Interviewer: What chemical problem does this site pose?

Designer: The target, a transcriptional repressor from Bacillota, presents a patch of leucine, alanine and tyrosine surrounded by charges of both signs. A binder has to cover that nonpolar surface while accommodating its polar rim.

Interviewer: The target sequence is: MIPLYKGGNPLRYAEKLLKETGIKVTPQRSEILEILSNTRSHPGVENIYQQVREKFPSVSLATVYKTVELFVRRGIIQELCITRDVSRYDARVEPHPHVTCISCGKVEDVEGLPLENLIESAERVTGYKIMKEETMYFGYCKDCRDN

The starting design, a 94-residue minibinder, is: DFDELLELLEKDGSVDEFLAFYKSVFRMFDLDDDDDPSEEEKEFDKEFDKLYEFLKKGKPKTEEEREKLREKFEKLMKQLEKLVRAYEEKKEKQ

Backbone model:
């Protein structure tokens, strides 16, 4: 990979993605998408807001929330509904399993799970053609499970 | 209801329920920022941001702080009422 000097910041990728999906490019929108594209922490809206304010001190929480909802509607990020009141966001939109810690709220990807066998078994048992699968596990993370 | 939300904010200073309230309003009235926001949307968002900034300071500890919270909550609910009426008028003309 060739490093990009002086014009090669991560915001170029975000701006390109926004243009390709027909979303009007603004500095705030580009920063929000950049934040989401460079993390696996599955942040909530308040965490995204605090990060965006580091570059855009005048941004409002309402603006950040509307931007995230726009991205979900356009399919460039996904919403993980942890509870009725709590959502987390993930720029990896391809379906994949997650696990959340019910004590500290950490959300992580579940790597290496052989989901294909479960989907095939579910189709066999039910007779359904399965078009979508969403998997969220709930438990205690390594830091919380012994407390 | 809204009285329950106010009680939770006074007791816990919890931001989660407040953000969930905004999410409900946003989705109900489709406050997508791709369209020019109405004056009612602008005023609602303004009062939402003000109340959020107040809550970020932490749980209200004095009766004076609780009264300020109630005042900001009342202003927000007034803007919500205007937003609801504007939305209902728009639907009736369709």
């Amino acid at each position: 990979m060739i490093p990009l000097y002086k014009g090669g910041n991560p915001l170029r990728y975000a701006e390109k993605l926004l243009k390709e999906t027909g979303i009007k490019v603004t500095p705030q929108r580009s920063e929000i998408l950049e934040i989401l594209s460079n993390t696996r922490s599955h942040p909530g809206v308040e965490n995204i807001y605090q990060q965006v304010r580091e570059k855009f001190p005048s941004v409002s929480l309402a603006t950040v929330y509307k931007t995230v909802e726009l991205f979900v509607r356009r399919g460039i990020i996904q919403e993980l509904c942890i509870t009725r009141d709590v959502s987390r966001y993930d720029a990896r939109v391809e379906p994949h399993p997650h696990v959340t810690c019910i004590s500290c709220g950490k959300v992580e990807d579940v790597e290496g799970l052989p989901l294909e066998n479960l989907i095939e078994s579910a189709e066999r048992v039910t007779g359904y053609k399965i078009m979508k699968e969403e998997t969220m596990y709930f438990g205690y993370c390594k830091d919380c499970r012994d407390n | 209801d809204f009285d329950e939300l106010l009680e939770l904010l006074e007791k816990d200073g919890s931001v989660d329920e407040f953000l969930a309230f905004y999410k409900s309003v946003f989705r109900m009235f489709d406050l997508d920022d791709d369209d020019d926001p109405s004056e009612e949307e602008k005023e609602f968002d303004k009062e939402f941001d003000k109340l959020y900034e107040f809550l970020k300071k932490g749980k209200p500890k004095t009766e004076e702080e609780r009264e300020k919270l109630r005042e900001k909550f009342e202003k927000l609910m007034k803007q919500l009422e205007k937003l609801v009426r504007a939305y209902e008028e728009k639907k009736e003309k369709q």

How do we judge mutations in the binder?

Designer: Each variant is made from the best design so far, the reference, and compared with it. The structures and outcomes are all predictions, with no affinity measurements behind them.

Interviewer: What happens with F26R+D49N?

Designer: Binder Phe26, in helix 2, rests against target Lys66 and Glu69. Binder Asp49, in helix 3, touches target Ser60 and hydrogen-bonds to the backbone of Leu61 and Ala62. The variant ranks better and becomes the reference. Asn49 keeps those contacts and adds a hydrogen bond to Ser60, while binder Phe48 reaches Ala62. Arg26 lies against Lys66 despite their like charges. A closer fit around Ser60 may help, but neither mutation is isolated.

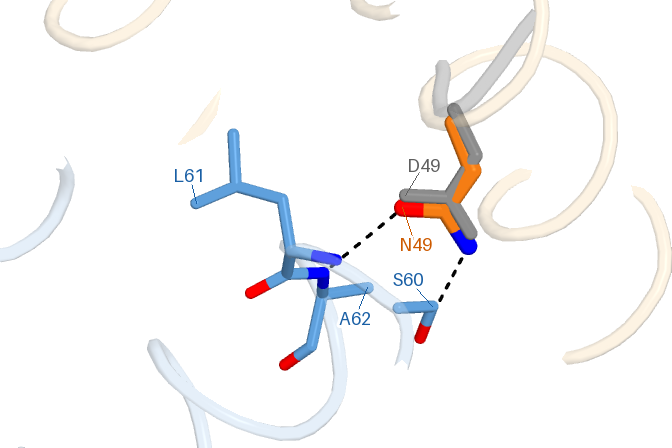
D49N beside target Ser60, Leu61 and Ala62, with the old side chain gray, the new one orange and target residues blue. Dashes in these pictures mark polar contacts in a single prediction; a bond that most other predictions lack is treated as absent in the text.

Interviewer: And Y52F+E53F, in helix 3?

Designer: Binder Tyr52 hydrogen-bonds to target Glu46 and lies against it, Tyr49 and Leu61. Binder Glu53 hydrogen-bonds to target Tyr49 and forms a salt bridge with target Arg53. This ranks far worse, with no reliable placement on the target. Phenylalanine can make none of those polar links, which is the likely cost.

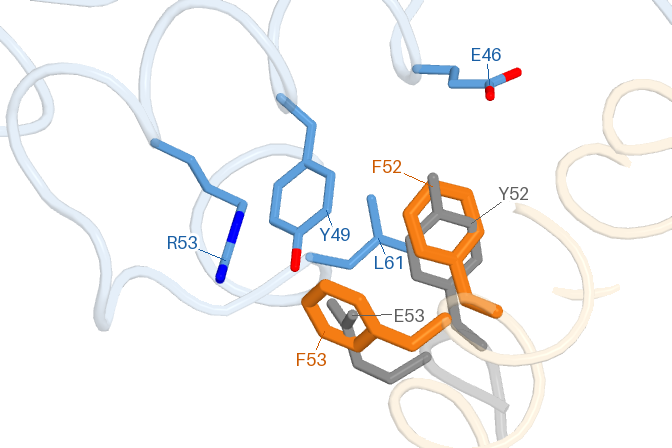
Y52F+E53F with target Glu46, Tyr49, Arg53 and Leu61.

Interviewer: What about Y22L+E53R?

Designer: Binder Tyr22, in helix 2, covers target Ala62 and Tyr65, while Glu53 holds target Tyr49 and Arg53. Again the variant ranks far worse, and its position is uncertain. Arginine would put a positive charge opposite Arg53, though losing the Tyr22 ring could also matter.

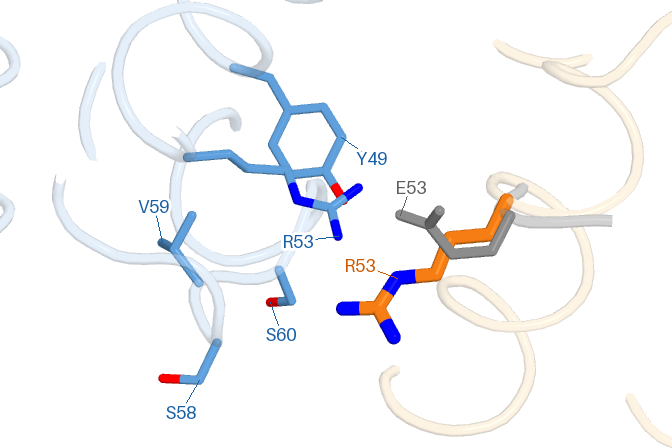
E53R, laid onto the earlier design's pose, near target Tyr49, Arg53 and Ser60.

Interviewer: How does L19F+K56Y fare?

Designer: Binder Leu19, in helix 2, sits against target Leu61 and Tyr65, and binder Lys56, in helix 3, grazes target Gln50. The pair ranks far worse. Phe19 trades Tyr65 for target Glu46, and Tyr56 settles against Gln50. Elsewhere, binder Asn49 loses its hydrogen bond to target Ser60, and binder Asp35 its salt bridge to target Arg29. The added bulk may shift the whole interface.

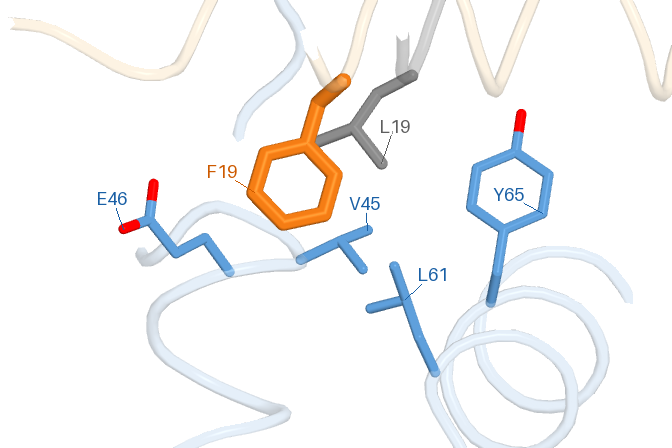
L19F among target Val45, Glu46, Leu61 and Tyr65.

Interviewer: What does V15T+D32E+F48Y do?

Designer: Binder Val15, in helix 2, brushes target Glu46. Asp32, in the binder's loop, pairs with target Arg73, and Phe48, in helix 3, covers target Leu61 and Ala62. The ranking is about the same, so the reference stays. Thr15 hydrogen-bonds to Glu46, while Glu32 only skims Arg73 and Tyr48 only skims Leu61. Binder Asp34 takes over the Arg73 salt bridge, so gains and losses may cancel.

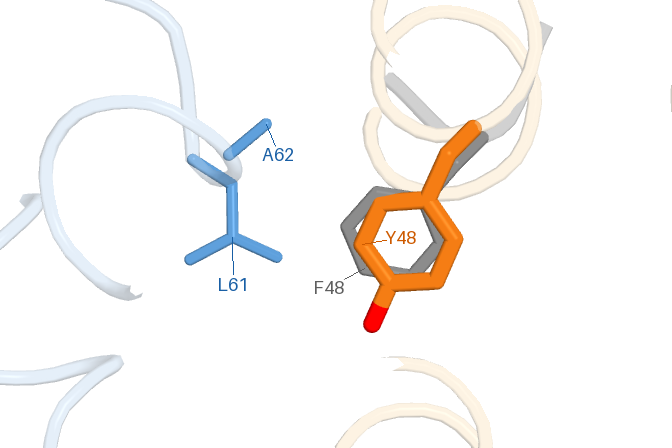
F48Y next to target Leu61 and Ala62.

Interviewer: And D32A+K56F?

Designer: Binder Asp32 has its salt bridge to target Arg73, and Lys56 its glancing contact with target Gln50. This ranks roughly level and is not kept. Ala32 hydrogen-bonds to Arg73 through its backbone, and Phe56 hardly reaches target Glu46. The charge at binder position 32 therefore looks dispensable.

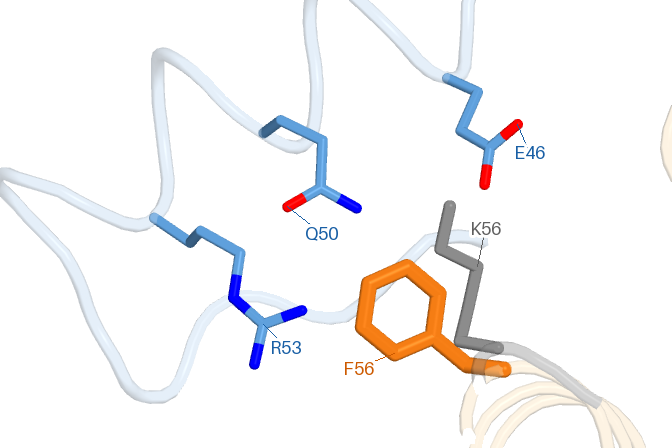
K56F with target Glu46, Gln50 and Arg53.

Interviewer: What comes of V15K+E53W?

Designer: Binder Val15 lightly touches target Glu46, and Glu53 links to target Tyr49 and Arg53. The result ranks far worse, and no dependable complex emerges. Losing the Glu53 links is a plausible cause, although Lys15 may contribute.

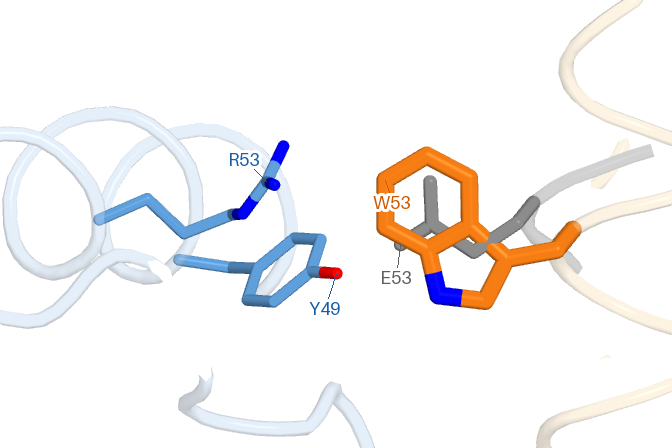
E53W beside target Tyr49 and Arg53.

Interviewer: How about E17K+M28E+D32Y?

Designer: Binder Glu17 and Met28, both in helix 2, have no consistent target partner, while Asp32 pairs with target Arg73. This ranks better, and all three mutations carry forward. Lys17 forms a salt bridge with target Asp85. Tyr32 lies against Arg73 and hydrogen-bonds to it through the backbone, while Glu28 still has no partner. Matching the charge of Asp85 and covering Arg73 could both help.

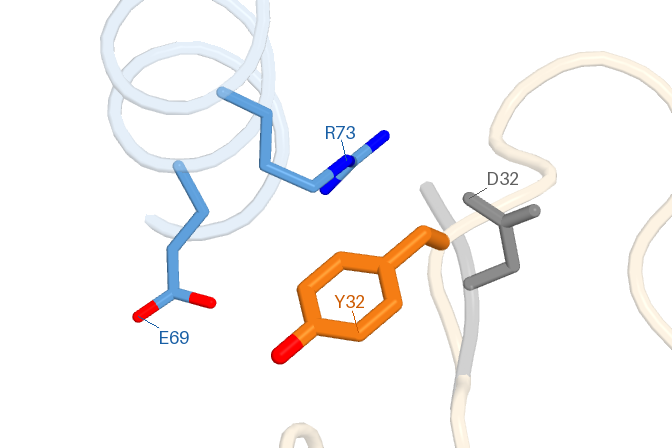
D32Y near target Glu69 and Arg73.

Interviewer: What happens with L19V+R26K?

Designer: In this reference, binder Leu19 rests on target Glu46, and Arg26 on target Lys66. Conservative as the mutations are, the variant ranks far worse. Val19 only grazes target Val45, Glu46 and Leu61. Lys26 meets target Tyr65 and remains near the like charge of Lys66. With phenylalanine and valine both appearing in poor variants, position 19 may need leucine's shape, but neither change comes alone.

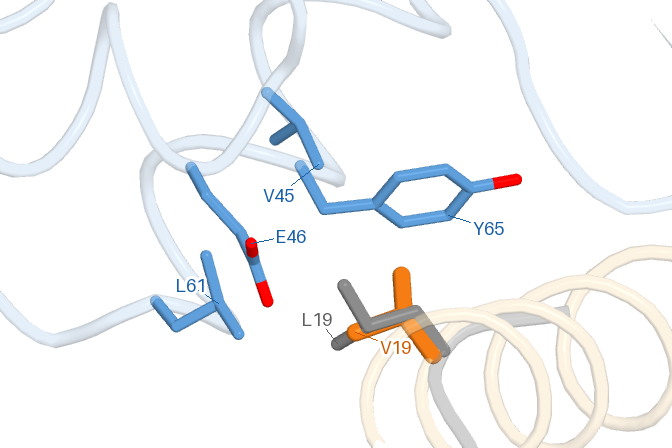
L19V among target Val45, Glu46, Leu61 and Tyr65.

Interviewer: And Y22W+R27K?

Designer: Binder Tyr22 covers target Ala62 and Tyr65, and Arg27, on the same helix, forms salt bridges with target Glu69 and Glu79. The ranking hardly moves, and the reference stands. Trp22 keeps the Tyr65 contact, but Lys27 holds neither acid. New contacts, including binder Arg26 with target Glu69 and binder Val15 with target Glu46, may compensate.

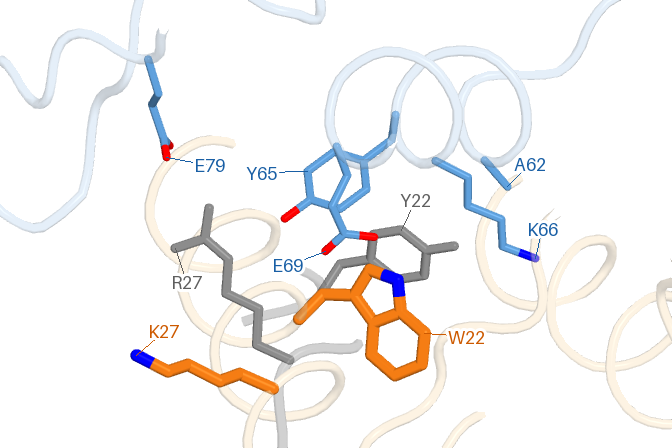
Y22W+R27K with target Ala62, Tyr65, Glu69 and Glu79.

Interviewer: What about Y22H+R26Q+R27E?

Designer: Binder Tyr22 meets target Ala62 and Tyr65, Arg26 meets target Lys66, and Arg27 bridges those two target acids. This combination ranks far worse. His22 and Gln26 keep their predecessors' partners, but Glu27 now sits near the negative charge of target Glu69. Since the lysine variant tolerates losing the bridges, repulsion is a likelier explanation than their loss alone, though the other two mutations may share the blame.

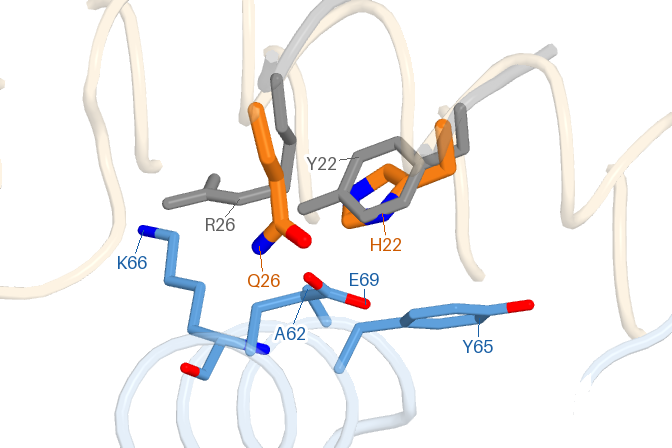
Y22H+R26Q with target Ala62, Tyr65, Lys66 and Glu69.

Interviewer: How does K23F+E53F fare?

Designer: Binder Lys23, in helix 2, lies along target Tyr65, pairs with Glu79 and hydrogen-bonds to Ser87. Binder Glu53 holds target Tyr49 and Arg53. The variant ranks far worse and cannot be placed with confidence. Stripping polar links from both helices probably costs more than two nonpolar rings can return.

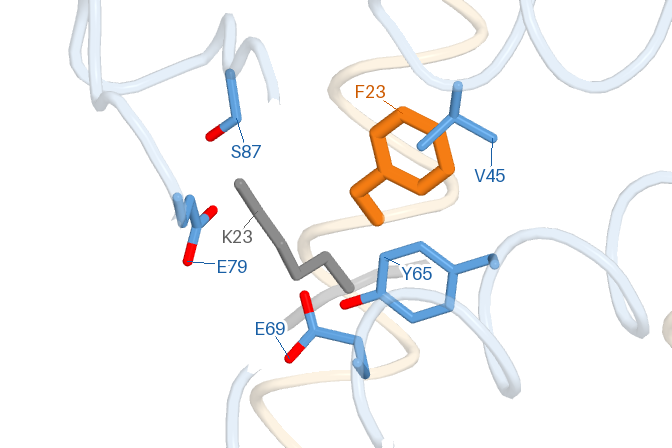
K23F near target Tyr65, Glu79 and Ser87.

Interviewer: What does D3E+D34P do?

Designer: Binder Asp3, in helix 1, makes no lasting target contact, and Asp34, in the loop, touches target Lys66. The variant ranks better and becomes the reference. Pro34 nestles against both Lys66 and target Leu70, while Glu3 remains unengaged. Proline offers a nonpolar ring and restricts the backbone, so it may steady the loop against Leu70, although its effect is not separated from that of Glu3.

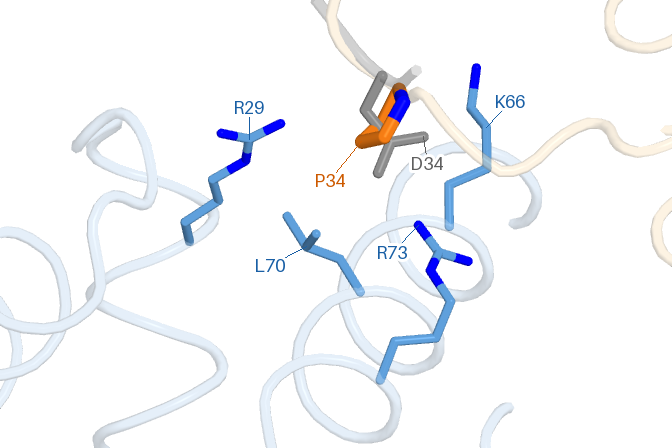
D34P with target Arg29, Lys66, Leu70 and Arg73.

Interviewer: And Y32W+D45I?

Designer: Binder Tyr32 rests on target Arg73. Binder Asp45, in helix 3, touches target Ala62 and forms a salt bridge with Lys66. This ranks far worse, leaving no trustworthy arrangement to inspect. Isoleucine removes a negative charge that may offset the closeness of target Lys66 and binder Arg26. The bulk of tryptophan could also interfere.

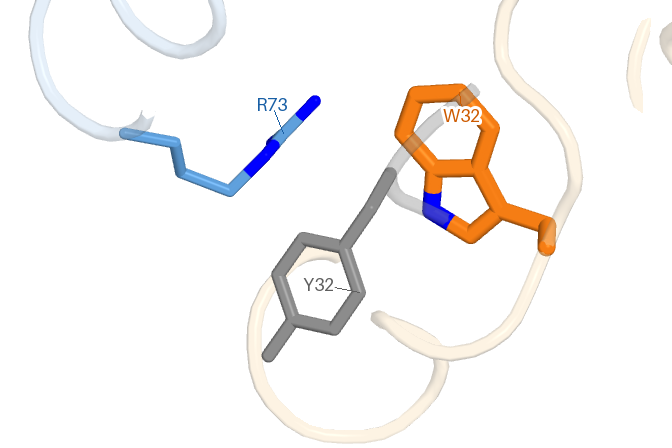
Y32W, laid onto the earlier design's pose, beside target Arg73.

Interviewer: What comes of Y52E+K56Q?

Designer: Binder Tyr52 hydrogen-bonds to target Glu46 and covers Tyr49 and Leu61, while binder Lys56 now sits near the positive charge of target Arg53. The pair ranks worse. Glu52 still touches Leu61 and hydrogen-bonds to Tyr49, and Gln56 hydrogen-bonds to target Gln50. However, Glu52 brings an acid close to Glu46, and that repulsion may outweigh the new bonds.

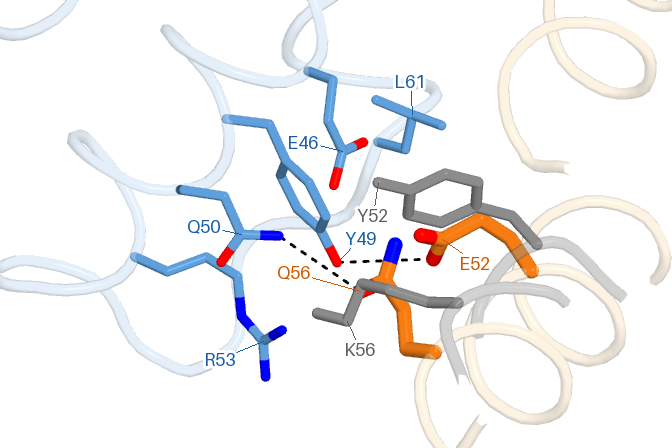
Y52E+K56Q with target Glu46, Tyr49, Gln50, Arg53 and Leu61.

Interviewer: How about Y22L+R27Y+F48E?

Designer: Binder Tyr22 and Phe48 together cover target Leu61, Ala62 and Tyr65, and binder Arg27 bridges target Glu69 and Glu79. The variant ranks far worse. Leu22 scarcely reaches Tyr65, Tyr27 finds no stable partner, and Glu48 hydrogen-bonds to Tyr65 instead of covering Leu61 and Ala62. Taking both rings off the nonpolar patch is a likely cause.

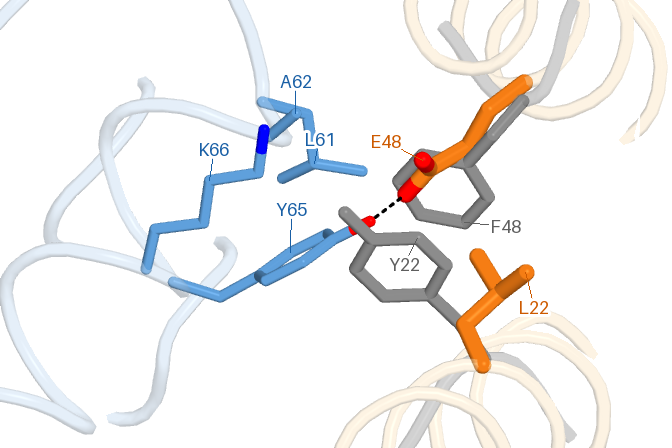
F48E+Y22L with target Leu61, Ala62, Tyr65 and Lys66.

Interviewer: Which design is best overall?

Designer: The one carrying D3E+E17K+F26R+M28E+D32Y+D34P+D49N. It ranks far better than the start, and its interface is confidently predicted. Its sequence is: DFEELLELLEKDGSVDKFLAFYKSVRREFDLYDPDDPSEEEKEFDKEFNKLYEFLKKGKPKTEEEREKLREKFEKLMKQLEKLVRAYEEKKEKQ

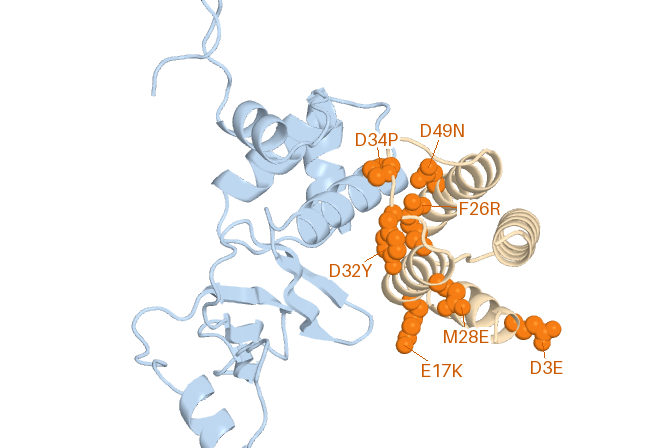
The final complex, with the target pale blue, the binder pale orange and side chains that differ from the start as orange spheres.

Interviewer: So what does this target want from a binder?

Designer: The mutations come in groups, so the lessons for single positions are inferences. At the center, the predictions favor aromatic rings at binder positions 22, 48 and 52 over target Leu61, Ala62 and Tyr65, with leucine at binder position 19 and asparagine at 49 to hydrogen-bond to target Ser60.

Around that center, they favor complementary charges. Binder Lys17, Lys23 and Arg27 face target Asp85, Glu79 and Glu69, while binder Asp45 and Glu53 face target Lys66 and Arg53. In the loop, binder Pro34 suits target Leu70, and Tyr32 suits target Arg73, though position 32 accepts several side chains.

The predictions argue against placing acids beside target Glu46 or Glu69, resizing binder Leu19, or uncovering the nonpolar patch. Most consistently, they argue against replacing binder Glu53, since every variant with an aromatic or positive residue there loses a reliable fit to the target.